# Designing a minibinder against a bacterial HIT domain-containing protein

The target is a bacterial HIT domain-containing protein.

Target sequence: MSDCVFCKIISGDIPSHKLYEDDVTLAFLDIHPVNAGHVLIVPKAHFENFAQTPKETVAALMDLSQRLAPAVLKAVGADAFNLSTNNGRAAGQLIAHTHFHLIPRFPTDGHKMWHGSDEHQDFAAVALKIKECVGRSA

Starting binder: SEELKKDPKYRKYVRDVKYLSVLTKLESTAMIMSELRMKGLENSERYKRYEKRYKELEKEKEEVEAQ

Modelled complex:
Amino acid sequence: MSDCVFCKIISGDIPSHKLYEDDVTLAFLDIHPVNAGHVLIVPKAHFENFAQTPKETVAALMDLSQRLAPAVLKAVGADAFNLSTNNGRAAGQLIAHTHFHLIPRFPTDGHKMWHGSDEHQDFAAVALKIKECVGRSA
Amino acid sequence: SEELKKDPKYRKYVRDVKYLSVLTKLESTAMIMSELRMKGLENSERYKRYEKRYKELEKEKEEVEAQ
Repeated sequence: MSDCVFCKIISGDIPSHKLYEDDVTLAFLDIHPVNAGHVLIVPKAHFENFAQTPKETVAALMDLSQRLAPAVLKAVGADAFNLSTNNGRAAGQLIAHTHFHLIPRFPTDGHKMWHGSDEHQDFAAVALKIKECVGRSA
Repeated sequence: SEELKKDPKYRKYVRDVKYLSVLTKLESTAMIMSELRMKGLENSERYKRYEKRYKELEKEKEEVEAQ
């Protein structure tokens, strides 16, 4: 068993503010939230990232996210939310256990989404490269 | 108490709670820094304060991992 803090929350070794739990998934509050009501939604089985998470488990995580969002928004008085998953250190992943962030958003919360780049791209070349890699993985 | 502080189960629990706290702070800090970079503010005073905080948290992370 790894030194995974989310596995320890799942086992009960670390306390958490749990919002929902079934045999496959767990949702609990992030203790250093981006905004009030920031929820973490995780599989109970340990997978290091989204790409390694089985399709059925991903479906369960998305189902739970969809069901929780309205309740979370109502509870904190938000009209909007982000649902995201960070994969890899450069994307901000520090805990190597698949987790979705459900983050309530407010008009004045000071956070902005990703900003597009004016940098020129060879879209045809990039698209071709990606399609080649997808075919090779299949 | 001093007796509880010597209990290996208690020491492991305290370490685990601290580890969770440090890791979640690192993730939240990284998200804020990413936002500031997207705005072109990576040379700002605000970004430099978060960068310093991030480095401090990385040091705390390493200390916990060594326990």

All structures here, and every gain, loss or lack of change in binding, are computed estimates rather than measurements.

## Acidic residues of the second helix

The first mutant is E27M. Binder E27 lies against target Q93 and L94, and hydrogen bonds to H99 and the backbone of L94 and I95. The mutation is predicted to weaken binding. No reliable pose emerges, probably because methionine cannot replace the carboxylate's hydrogen bonds.

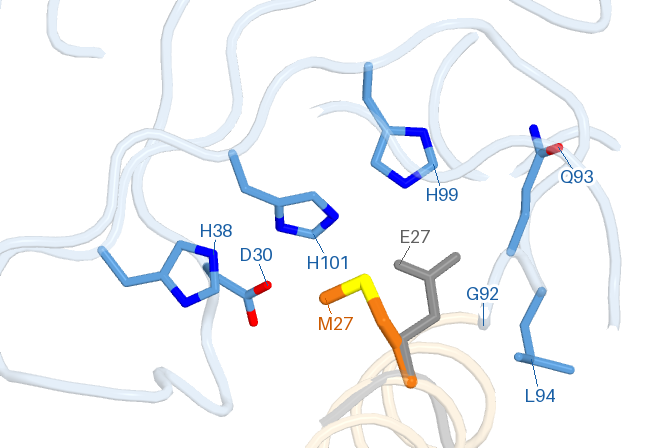
E27M overlaid on the earlier pose near target Q93, L94, H99 and H101, with the old side chain gray, the new one orange and target residues blue. These views use one predicted model apiece and draw its polar contacts as dashes; some don't hold up in repeat predictions, and the text doesn't count them.

D16M removes an aspartate that forms a salt bridge with target K8, touches I14 and sits near the like-charged D3. Predicted binding is weaker. This mutant also cannot be placed with confidence, but the result suggests that pairing with K8 outweighs any repulsion from D3.

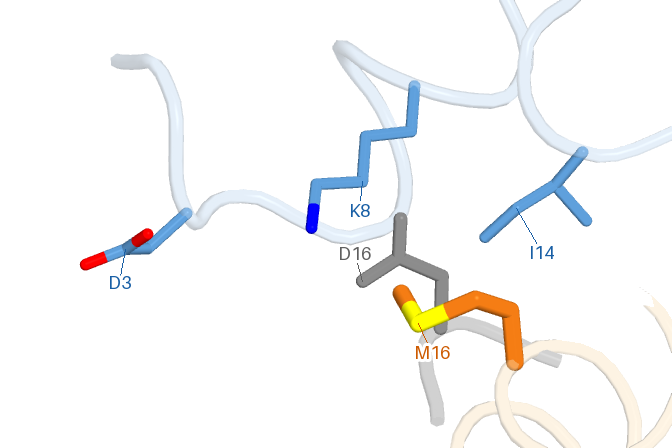
D16M beside target D3, K8 and I14.

## Tyrosines facing the target's N-terminal region

Binder Y13 rests on P15, in a target loop, and Y13H gives it a smaller, more polar ring. Predicted binding is about the same. The pose is uncertain, however, so this says little about how histidine sits. The starting design is kept.

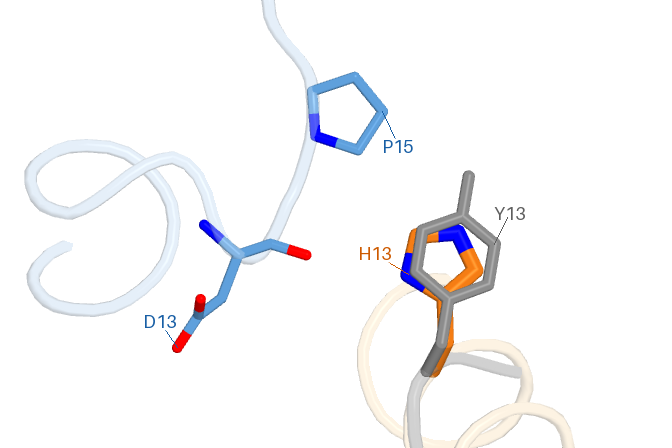
Y13H near target D13 and P15.

Y13F takes only the hydroxyl off that same ring against P15. It is predicted to improve binding greatly and becomes the best design so far. F13 still lies on P15, while farther along the helix E27 gains a hydrogen bond to target H101, M31 meets target I103, and E35 pairs with target R105. A nonpolar ring may suit the proline better and help the whole helix settle, though the local contact alone does not explain so large a gain.

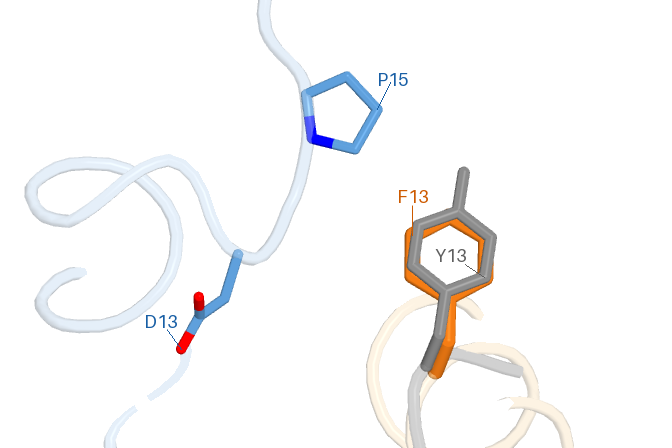
Y13F near target D13 and P15.

With F13 in place, Y19M replaces the ring that covers target V5. The mutant is predicted to bind worse. Methionine still reaches V5, but binder E35 and K39 lose their hydrogen bonds to target H111 and the G110 backbone, respectively. A broad, rigid ring may hold the helix more steadily than a flexible chain.

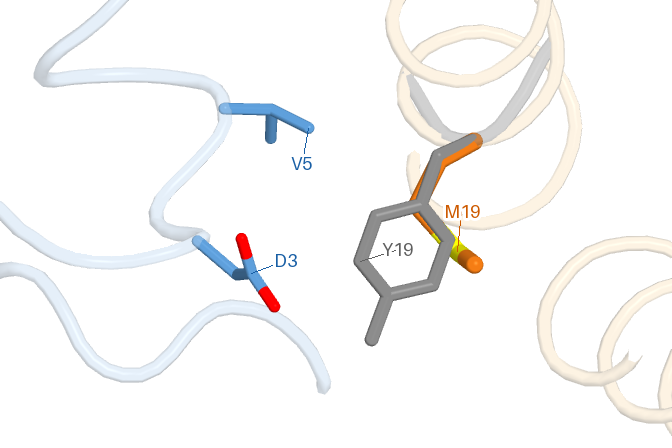
Y19M beside target D3 and V5.

## The C-terminal part of the second helix

E35K reverses a charge. Binder E35 forms a salt bridge with target R105, and both packs against and hydrogen bonds to H111 and K112, the latter through its backbone. Predicted binding is much weaker. The lysine only grazes K112, and binder contacts with target H32, H101 and I103 are lost too. A positive charge is probably unwelcome beside R105 and K112.

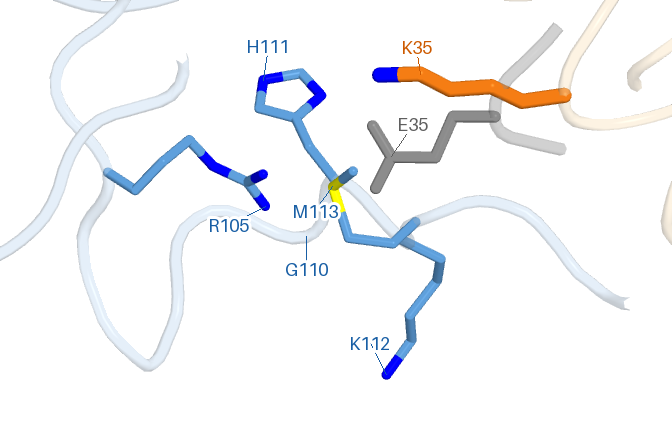
E35K among target R105, H111 and K112.

Binder M31 sits on H101 and I103, both in target strands, and M31Q substitutes a polar side chain of similar length. This is computed to be strongly unfavorable. Glutamine merely brushes target N86, and the E27–H101 and E35–R105 links from binder to target disappear. The patch seems to need nonpolar cover that an amide cannot supply.

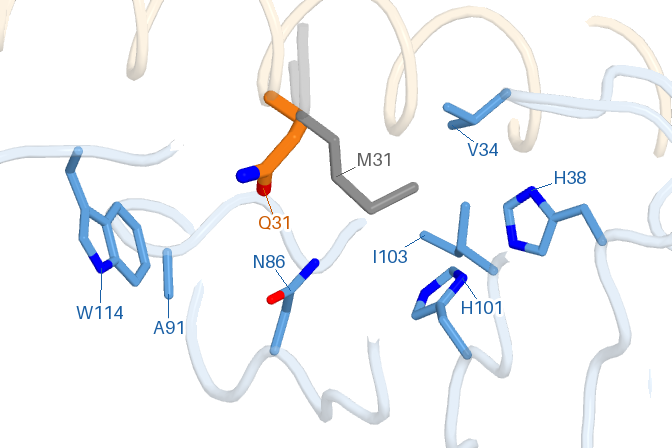
M31Q near target N86, H101 and I103.

T29I alters a binder threonine that makes no consistent contact with the target. It is predicted to strengthen binding, so Y13F+T29I is now the best design so far. Isoleucine makes no consistent contact in this mutant either, and binder E35 loses its hydrogen bond to target H111, so the contacts do not account for the gain. One possibility is that isoleucine, a better helix former than threonine, stabilizes the binder.

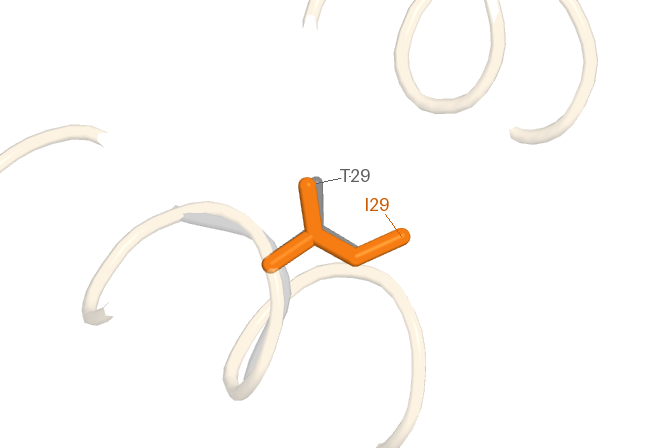
T29I, with no target residue close enough to be drawn.

M38I puts a branched side chain where binder methionine lies against target W114. The mutation is predicted to impair binding severely. Isoleucine touches both W114 and H115, so added contact is no guarantee of a better fit. Methionine's flexibility may let it follow the tryptophan ring more closely.

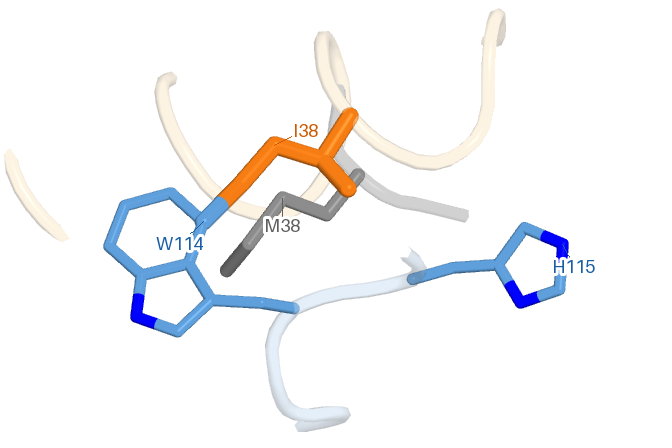
M38I beside target W114 and H115.

## Leucines along the second helix

L26F enlarges the binder residue that leans on target L94. The mutant is predicted to bind far worse. Phenylalanine keeps that contact and binder K39 picks up target H115, but the links from E27, M31 and E35 to target H101, I103 and R105 all go. The bulkier ring probably nudges the helix out of position.

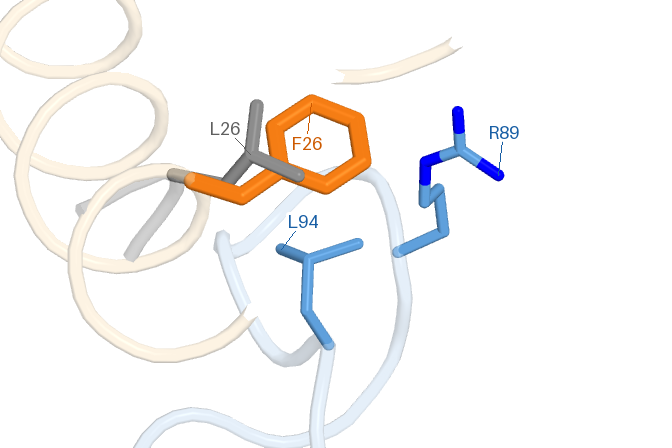
L26F near target R89 and L94.

Binder L20 fills a hydrophobic pocket lined by target V5, F6, I9, I14 and I31. Here L20F is computed to be unfavorable. The ring reaches target F28 but loses F6, and the backbone of binder S21 gains a hydrogen bond to target H32. The pocket appears to admit a larger residue while fitting leucine better.

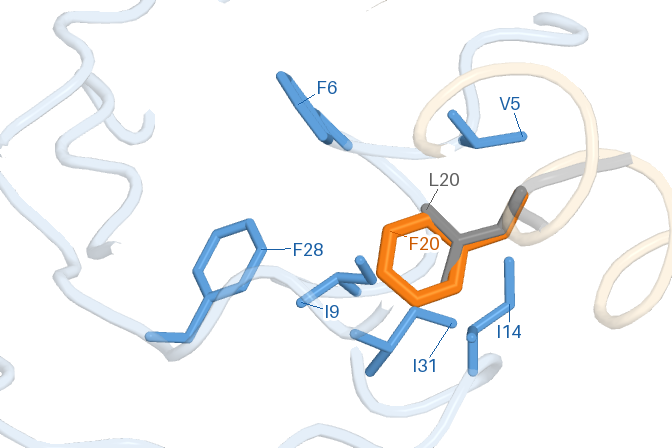
L20F among target V5, F6, I9, I14, F28 and I31.

L20K offers the same nonpolar pocket a charged side chain in place of leucine. Predicted binding is far weaker. There is no dependable pose to inspect, but the cost of burying a charge is the likely reason it fares worse than phenylalanine.

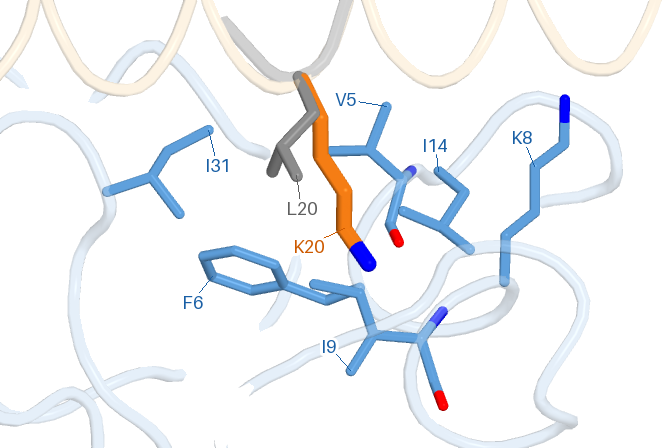
L20K overlaid on the earlier pose, among target V5, F6, K8, I9, I14 and I31.

## Charged side chains across the interface

On the binder's third helix, E58 forms a salt bridge with target R89. E58Q keeps the shape and removes the charge, and is predicted to weaken binding. Glutamine hardly meets R89, which suggests that charge is what holds this pair together.

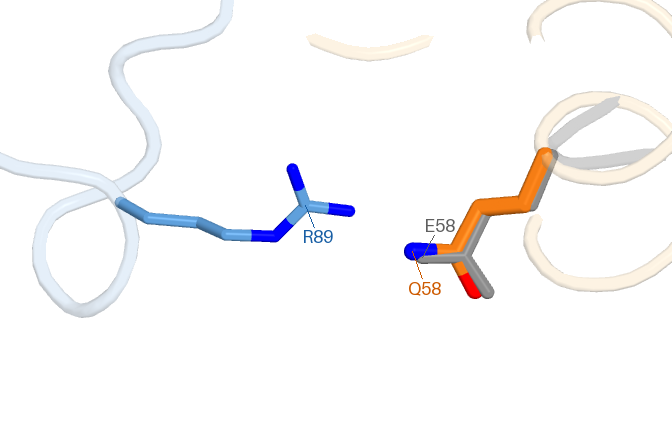
E58Q beside target R89.

K12R changes a second-helix lysine that lies close to the like-charged target K8. The computed effect is neutral, and the mutation is not kept. Arginine finds no lasting partner on the target, so this position probably contributes little with either basic residue.

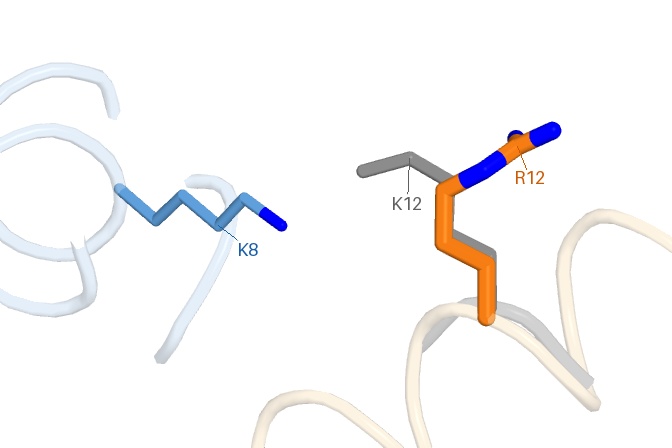
K12R near target K8.

E27D shortens the binder glutamate, which now lies along target Q93, L94 and I95 and hydrogen bonds to H99, H101 and the L94 and I95 backbone. It is predicted to impair binding greatly. As with methionine, the pose is unreliable. Together these mutants suggest that the site needs both a carboxylate and the reach of glutamate.

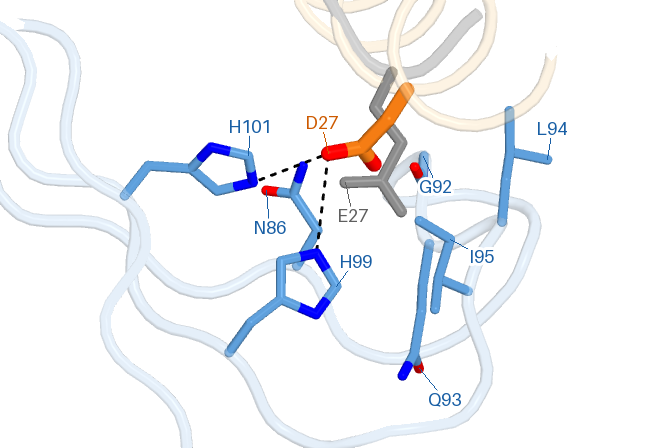
E27D near target Q93, L94, I95, H99 and H101.

E35K is tried again, this time on Y13F+T29I, where E35 pairs with target R105, touches H111 and K112, and hydrogen bonds to the K112 backbone. Once more, predicted binding is much weaker. The lysine sits near R105, apparently trading attraction for repulsion, and binder E27 loses its bond to target H101.

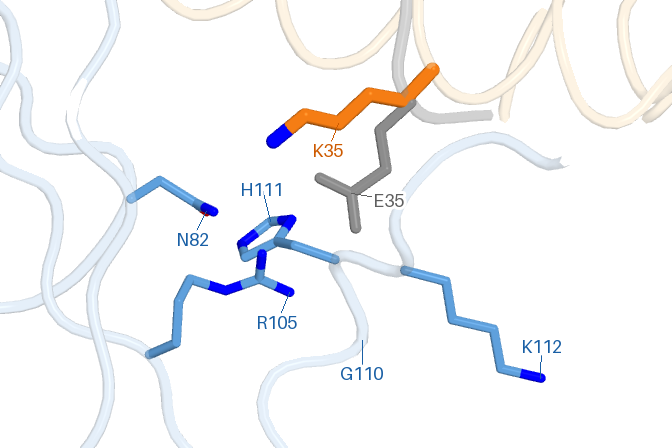
E35K among target N82, R105, H111 and K112.

## The patch around target H101 and I103

M31I replaces the binder methionine on target H101 and I103 with a branched hydrophobic residue. It is predicted to improve binding and is carried forward. Isoleucine keeps those contacts and adds target V34, while binder K61 comes to rest on target L94. Given the glutamine result, this site seems to favor nonpolar side chains, with a compact one filling it more snugly.

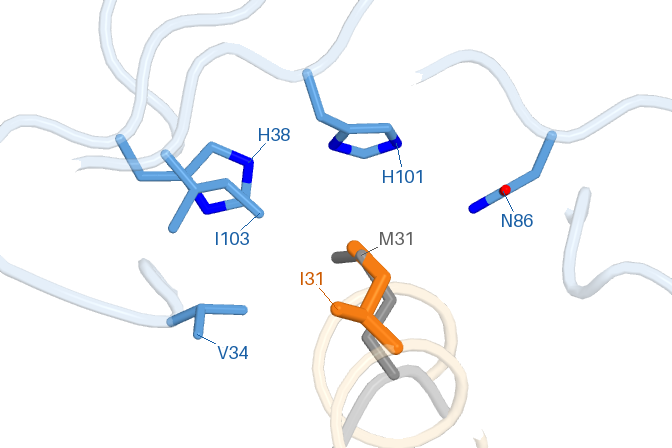
M31I among target V34, H101 and I103.

## What this target wants from a binder

The best design overall is Y13F+T29I+M31I. It is predicted to bind far better than the starting design, with a confidently modelled interface.

Final binder: SEELKKDPKYRKFVRDVKYLSVLTKLESIAIIMSELRMKGLENSERYKRYEKRYKELEKEKEEVEAQ

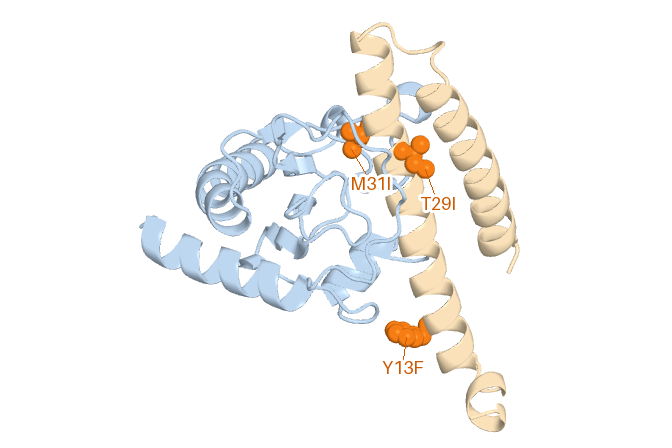
The final complex, with the target pale blue, the binder pale orange and the side chains that differ from the start as orange spheres.

The predictions favor a long helix that sets closely fitted hydrophobic residues between polar anchors. On the binder, they favor phenylalanine at 13 against target P15, tyrosine at 19 over V5, leucine at 20 in the pocket around F6, I9 and I14, leucine at 26 on L94, and isoleucine at 31 on V34, H101 and I103.

Isoleucine is also preferred to threonine at binder position 29. In the final model it joins binder S28, I32 and Y50 around target W114, although that contact was not steady when T29I was introduced. Methionine is preferred to isoleucine at 38, even though M38 is no longer among the final contacts.

The favored polar anchors are acidic. Binder E27 needs its full length to reach target H99, H101 and the L94–I95 backbone, while binder D16, E35 and E58 pair with target K8, R105 and R89, respectively. Binder position 12 accepts lysine or arginine.

The computed results argue against neutralizing these acids, shortening E27 or placing a positive charge at 35. They also disfavor a charge at 20, a polar amide at 31, and phenylalanine in place of either L20 or L26. Added bulk or an extra contact helps little unless the side chain suits the shape and chemistry of its site.